Designing a minibinder against shikimate kinase 1

The target is shikimate kinase 1 from Blochmannia, an enzyme that phosphorylates shikimate on the way to the aromatic amino acids.

Target sequence: MLKKHNIFLIGPMGAGKSTIGRQLANQLNMKFFDSDQAIETRTGANISWVFDVEGEIRFRDREEKIIDELTKKQGIILATGGGSIKSSITRNNLATRGLVIYLETTIEKQLIRTQHDKRRPLLRSSSMSGNVRELLEILSKERNPLYEEIADIKISTDEQNIRTVVGKIISFRNQNAI

The site is mostly helical and combines nonpolar side chains with charged ones. The starting binder has 74 residues and four helices.

Starting sequence: SAEEYLALISPPLYEALKRLFRSLFREKGFDFSDAQLRRYIAIYLRDIYRAGKDPDVDNVHDFVGEAAERLRRQ

Folding the sequences together gives this model.
Amino acid sequence: MLKKHNIFLIGPMGAGKSTIGRQLANQLNMKFFDSDQAIETRTGANISWVFDVEGEIRFRDREEKIIDELTKKQGIILATGGGSIKSSITRNNLATRGLVIYLETTIEKQLIRTQHDKRRPLLRSSSMSGNVRELLEILSKERNPLYEEIADIKISTDEQNIRTVVGKIISFRNQNAI
Amino acid sequence: SAEEYLALISPPLYEALKRLFRSLFREKGFDFSDAQLRRYIAIYLRDIYRAGKDPDVDNVHDFVGEAAERLRRQ
């Protein structure tokens, strides 16, 4: 049996995947990867080759292939993009190759994050909040069942600080380490 | 073509994107028709999927801001 040393963080934007993932990596002395960052690092090297050989639907396969590569490693922490679980191949690879931690956050917390994001001031407008909420609700409706399908544990980040969430993940990992 | 990328999203997601695009463009001073918004959404989807990403609130904001800036330079 492969050791379940990999930790995969899934969940919506704003759930803290990268922040929690980096702190986990530091505490567990494990390598941290972010699938969105890994895709950007490789885009310039392979983009024309991929389009020339495999056609225009390959953009979805690119994320799928990078996650496949990363999840074959051992002893890593991987933060995934919020939409990555739309691929059934990705869901299977995450579910069979590591411990899947679903970091859950409410629509209300996601709205608060957008309202306080100084980098994107138009999203802070009260006139914009209804349309932002609607988009977040649709994304959640389509994605949440897929997160729940593969999650080994679901942890809300709404009412817990980062250190508490990291501690819960480490405790869960220790329960499944052997 | 960019239009093909519209088939990768659900109709409810398209309508939510359209309403958000309309509101963001209006804040930038552009009052576009449904047909114009459809075109911008198609280009947006092409761009984010080619980057290996999916729709989210942040990349909608960033796309509309860049598009509006390009329009102002014309």

All structures and binding effects here are computed, not measured. Each design mutates the binder and is compared with the running best, initially the starting sequence.

Design 1. L24R/D56Y is predicted to bind much more weakly. Binder Leu24, in helix 2, had rested against target Leu122 and Met128, and binder Asp56, in a loop, against target Met13. The variant has no reliable pose. A charge on the nonpolar patch or a bulky ring in the loop could be responsible.

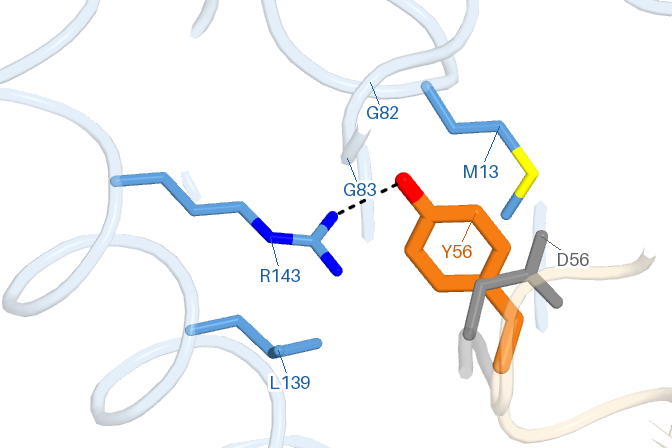
D56Y near target Met13, Gly83 and Arg143, with the old side chain gray, the new one orange and target residues blue. In every panel, a dashed line is a polar contact in that particular model; the description keeps to bonds found in a majority of the models.

Design 2. Y5H/S10A/L13V gives a predicted loss. Binder residue 5 shifts from target Phe59 to Glu56, and Val13 keeps the packing on target Ile138 and Leu139. Without a hydroxyl, binder Ala10 cannot hydrogen bond to target Glu142 as serine did. The salt bridge from binder Asp54 to target Lys86 also disappears, so the cost may be shared.

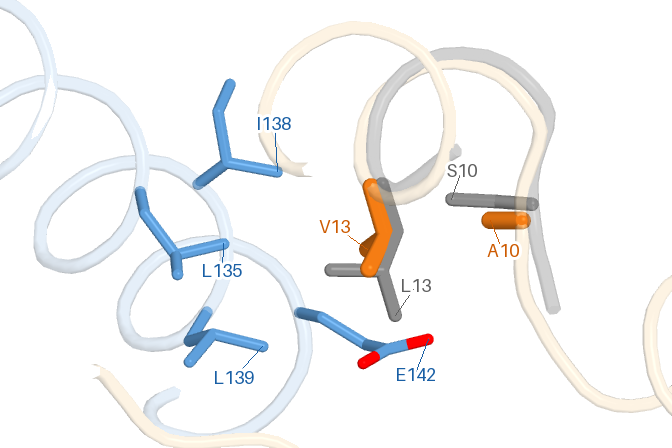
L13V and S10A with target Ile138, Leu139 and Glu142.

Design 3. Y5L/E27F is computed to be strongly unfavorable. Binder Tyr5 had lain against target Phe59, and binder Glu27 against target Leu122. Both replacements look reasonable for nonpolar partners, yet no dependable complex emerges, and the earlier contacts do not explain why.

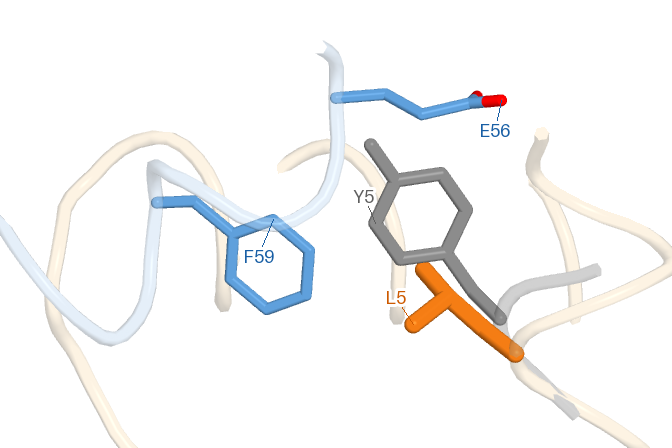
Y5L laid onto the earlier pose, beside target Glu56 and Phe59.

Design 4. S10N/H61S is predicted to bind more weakly. Binder Asn10 preserves the hydrogen bond to target Glu142. In helix 4, binder His61 had touched target Arg120 and Leu123, but the shorter serine reaches only Leu123. Binder Leu13 also leaves target Leu139. The lost packing plausibly outweighs a new salt bridge between binder Asp54 and target Arg143.

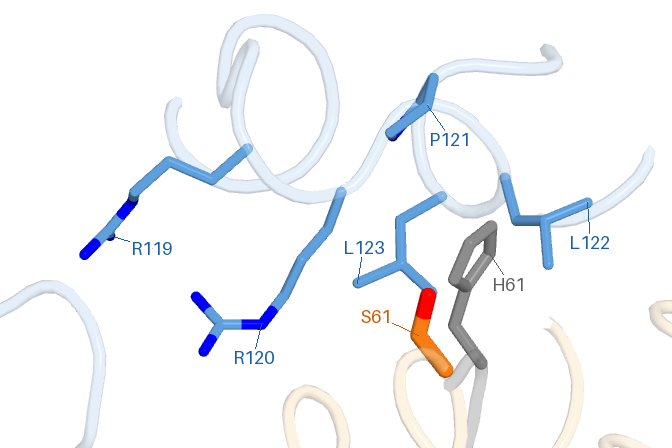
H61S with target Arg120, Leu122 and Leu123.

Design 5. E4I/A16D/K28S produces a large predicted loss, with no trustworthy pose. Binder Glu4 had no lasting contact, Lys28 touched target Leu122, and Ala16 sat against target Glu134 and Leu135. Aspartate at 16 is a likely culprit, since it would place a negative charge between an acid and a hydrocarbon.

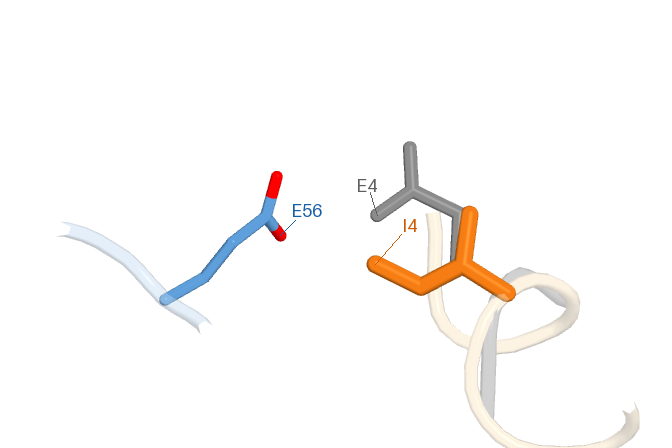
E4I laid onto the earlier pose, near target Glu56.

Design 6. L13I/L20W/K28R is predicted to bind far more weakly. All three positions lie in binder helix 2, where Leu13 met target Ile138 and Leu139, Leu20 met Met128 and Asn131, and Lys28 met Leu122. The model cannot place the variant reliably. Tryptophan, the greatest change in size, may crowd this face.

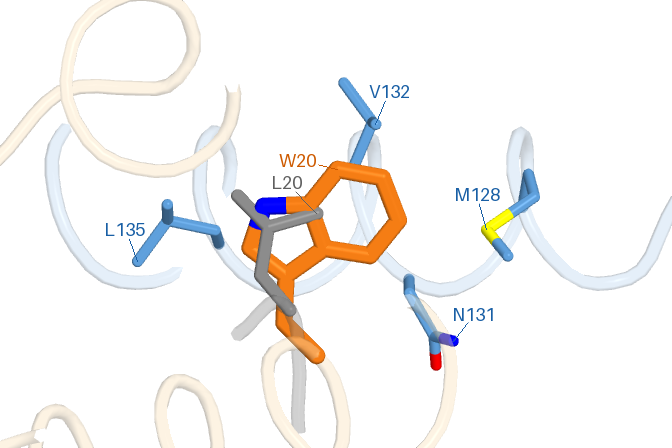
L20W with target Met128, Asn131, Val132 and Leu135.

Design 7. Y49F/K53R/D58E is computed to be roughly neutral. Binder Phe49 still rests on target Phe59, and binder Arg53 retains the salt bridge to target Glu40 while adding packing there. Binder Glu58 keeps contact with target Met13 and Arg120 but lacks aspartate's salt bridges to Arg113 and Arg120. These conservative changes may offset one another, and the running best stands.

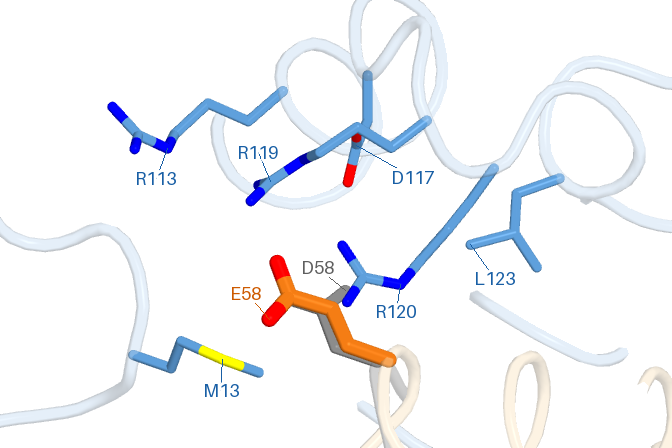
D58E with target Met13, Arg113, Asp117 and Arg120.

Design 8. E4R/P55I/D58E is predicted to bind more tightly and becomes the running best. Binder Arg4 only grazes target Ile57, and Glu58 behaves as in design 7. In the loop before helix 4, binder Ile55 keeps proline's backbone hydrogen bond to target Arg143 and adds packing on Leu135 and Leu139. That nonpolar contact is the most evident explanation, although the mutation is never tested alone.

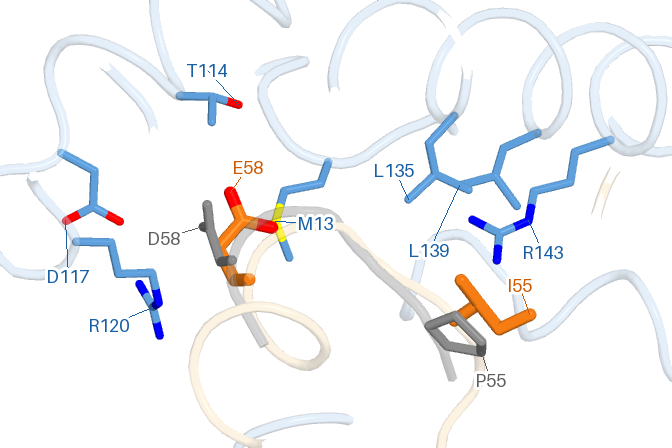
D58E and P55I with target Arg120, Leu135, Leu139 and Arg143.

Design 9. R46W/E66V is computed to be unfavorable. Neither binder position, in helices 3 and 4 respectively, contacts the target consistently before or after, so the interface offers no explanation. Replacing charged residues with hydrophobic ones may suit the binder's own fold less well.

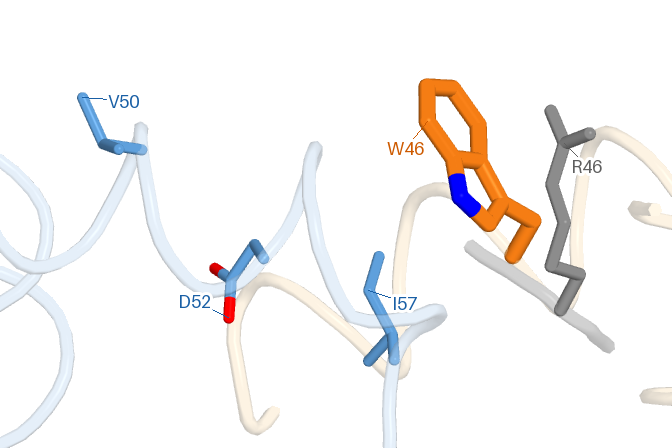
R46W with target Val50, Asp52 and Ile57.

Design 10. G52W/F63M brings a large predicted loss and no credible pose. Binder Gly52, in a loop, had brushed target Ile39, Asp61, Arg62 and Glu63, while binder Phe63 made no persistent contact. Tryptophan may lack the room or backbone freedom to replace glycine, though methionine could also disturb the binder's fold.

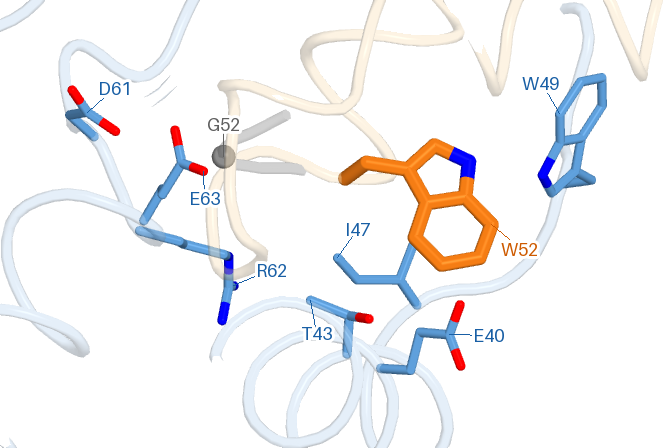
G52W laid onto the earlier pose, near target Asp61, Arg62 and Glu63.

Design 11. Q36E/D56S yields a predicted gain and is carried forward as the running best, together with the mutations of design 8. Binder residue 36, in helix 3, has no stable target contact in either form. Binder Asp56 had pressed against target Met13, whereas serine only skims Met13 and Leu135. Binder Ile55 loses its packing on target Leu135. Added contact therefore does not account for the gain, but removing a charge from nonpolar surroundings might.

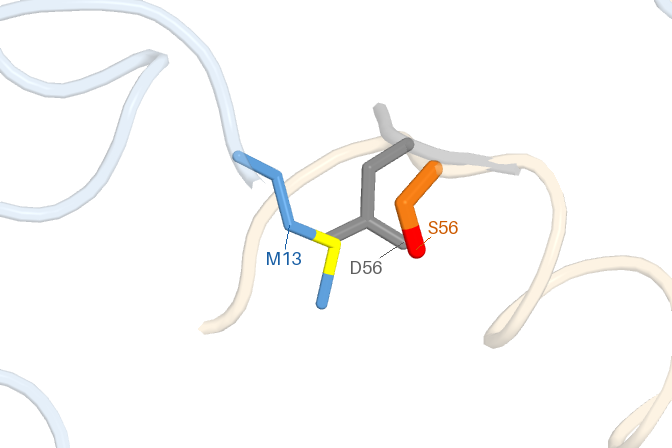
D56S beside target Met13.

Design 12. Y5R/P12I/A51I is predicted to bind much more weakly. Binder residue 5 now has no regular target contact as either tyrosine or arginine, and Ile12 lies on target Ile138 as proline did. Binder Ala51 had grazed target Ile39 and Arg62, but isoleucine packs on Ile47. Nearby, binder Asp54 trades its hydrogen bond to the target Gly83 backbone for a salt bridge to Lys86. Binder Tyr49 and Ile55 gain packing on target Arg60 and Leu135, respectively. The added bulk may displace the loop, at a cost these new contacts do not repay.

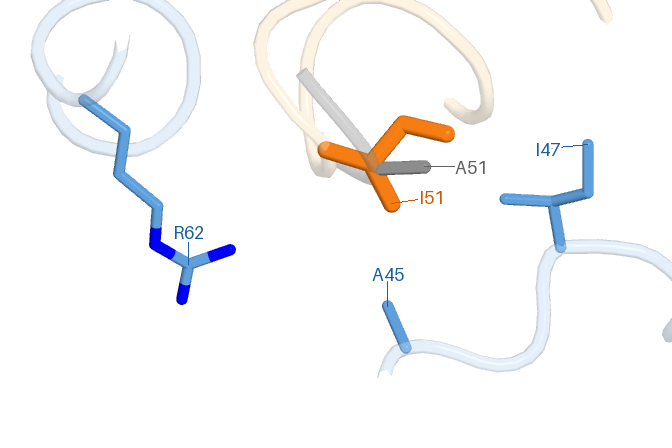
A51I with target Ala45, Ile47 and Arg62.

Design 13. R50T/E58D/H61D is computed to be strongly unfavorable, leaving the pose uncertain. Binder Arg50 had scarcely reached target Arg62. In the running best, binder Glu58 forms a salt bridge with target Arg113 and packs on Arg120, while binder His61 covers target Arg120 and Leu123. Short aspartates may supply too little packing and concentrate negative charge near target Asp117.

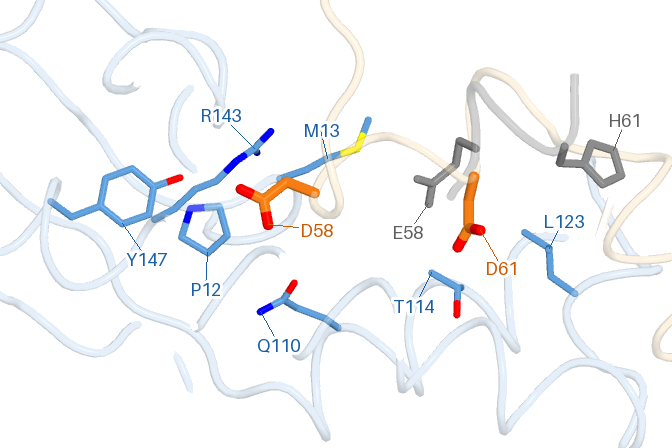
E58D and H61D laid onto the earlier pose, with target Met13, Thr114 and Leu123.

Design 14. R4E/E58D gives a large predicted loss, again without a reliable pose. Binder Arg4 had no sustained contact, which points tentatively to the shortened reach of residue 58 toward target Arg113. Both mutations restore starting residues that once supported a modelled complex, so their effect appears to depend on the other mutations now present.

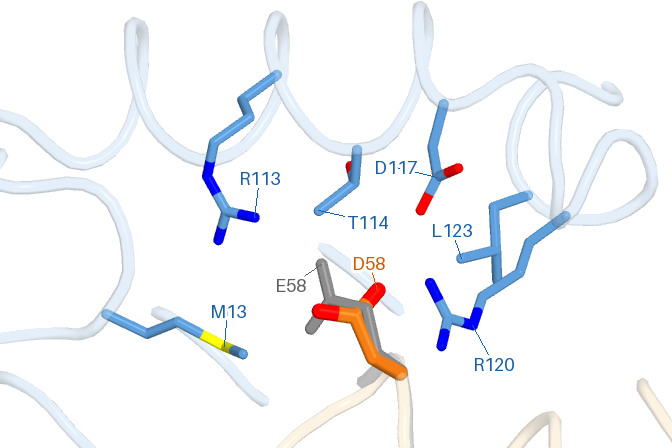
E58D laid onto the earlier pose, with target Arg113, Asp117 and Arg120.

Design 15. A16D/E58R is predicted to bind far more weakly, and its placement is unresolved. As in design 5, binder Asp16 would face target Glu134 and Leu135. Binder Arg58 would turn the salt bridge with target Arg113 into a repulsion, despite the nearby Asp117. Either charge mismatch could suffice.

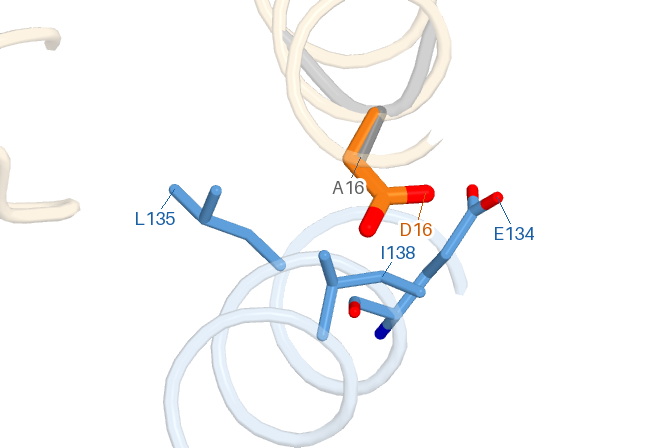
A16D laid onto the earlier pose, with target Glu134, Leu135 and Ile138.

Design 16. L20S/L24F/Y49W is computed to be highly unfavorable, with no convincing complex. Binder Leu20 and Leu24 had both rested on target Met128, and binder Tyr49 on target Lys86. Serine removes nonpolar surface, while the larger aromatics demand space. Together with design 6, this suggests that position 20 suits a medium-sized side chain, though neither design isolates it.

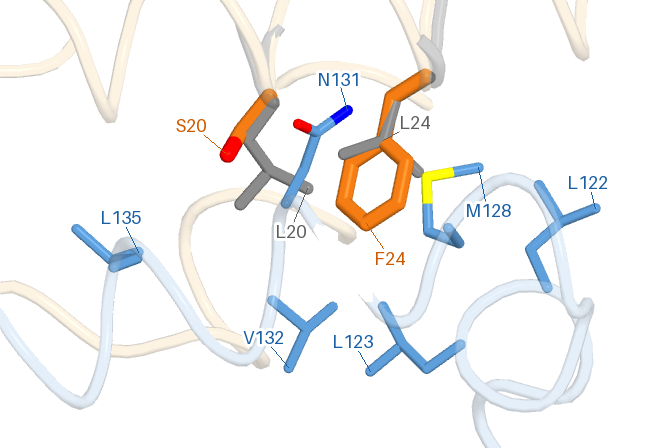
L20S and L24F laid onto the earlier pose, with target Leu122, Met128 and Asn131.

Design 17. L24D/H61Y results in a large predicted loss. Binder Asp24 stays on target Met128 and gains a salt bridge to Arg120, while binder Tyr61 keeps target Arg120 but exchanges Leu123 for Met128. Binder Glu27, Val57 and Glu58 lose packing on target Leu122, Leu123 and Arg120, respectively. Binder Ile55 and Val57 pick up target Leu135 and Thr114, but binder Lys28 approaches the like-charged target Arg120. The new salt bridge apparently cannot compensate for this rearrangement.

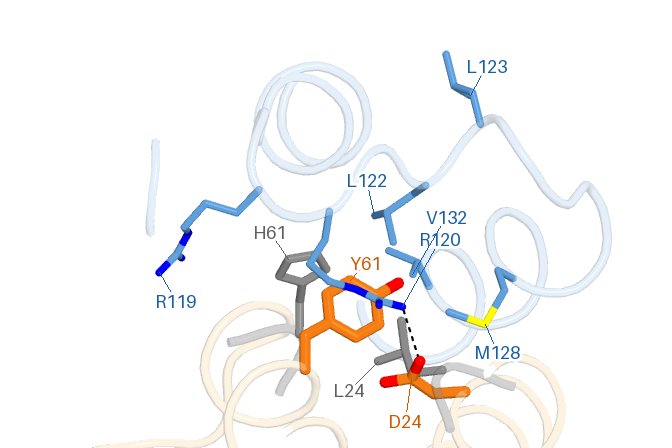
H61Y and L24D with target Arg120, Leu122, Leu123 and Met128.

Design 18. E27F/R50Y/V57I is predicted to bind much more weakly and cannot be positioned with confidence. Binder Glu27 had touched target Leu122, and binder Arg50 had only brushed target Arg62. Binder Val57 had nestled among target Leu123, Val132 and Leu136, where even one more carbon might crowd. E27F, shared with design 3, is also a suspect.

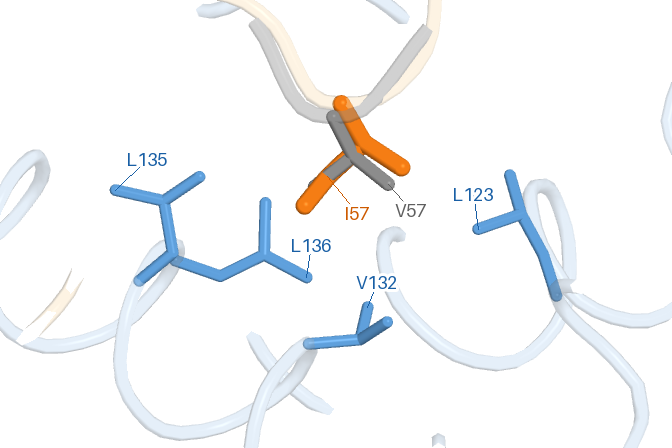
V57I laid onto the earlier pose, with target Leu123, Val132, Leu135 and Leu136.

The best overall is design 11, carrying E4R/Q36E/P55I/D56S/D58E. It is predicted to bind far more tightly than the starting sequence, with a confidently modelled interface.

Final sequence: SAERYLALISPPLYEALKRLFRSLFREKGFDFSDAELRRYIAIYLRDIYRAGKDISVENVHDFVGEAAERLRRQ

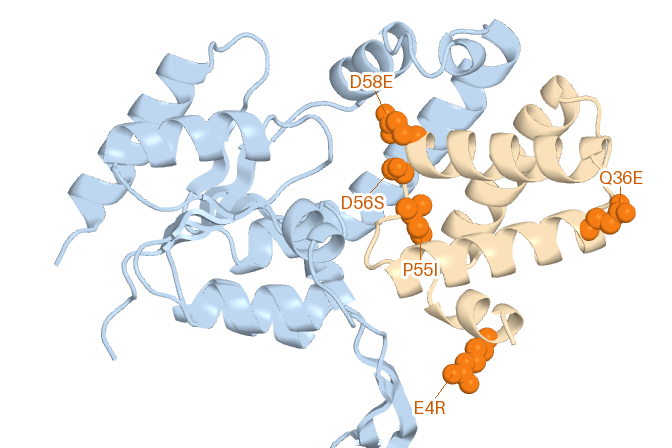
The final complex, with the target pale blue, the binder pale orange and side chains that differ from the start shown as orange spheres.

Because the mutations came in groups, preferences at single positions remain inferences. The predictions favor a compact nonpolar face on binder helix 2, with Ala16 and leucines at 13, 17, 20 and 24 covering target Met128, Leu135, Ile138 and Leu139. They also favor binder Ile55 against target Leu139, a small neutral residue at 56, Val57 among target Leu123, Val132 and Leu136, and His61 over target Arg120 and Leu123.

Around this packing, the favored design uses polar partners. Binder Ser10 and Ser23 hydrogen bond to target Glu142 and Asn131, and binder Arg19 pairs with target Glu134. Binder Asp54, Glu58 and Asp62 meet target Arg143, Arg113 and Arg120, respectively, with Asp54 also bonding to the Gly83 backbone. The predictions weigh against charges at binder positions 16 and 24, extra bulk at 20, 51, 52 and 56, phenylalanine at 27, and shortening or reversing the charge of Glu58 in the final setting.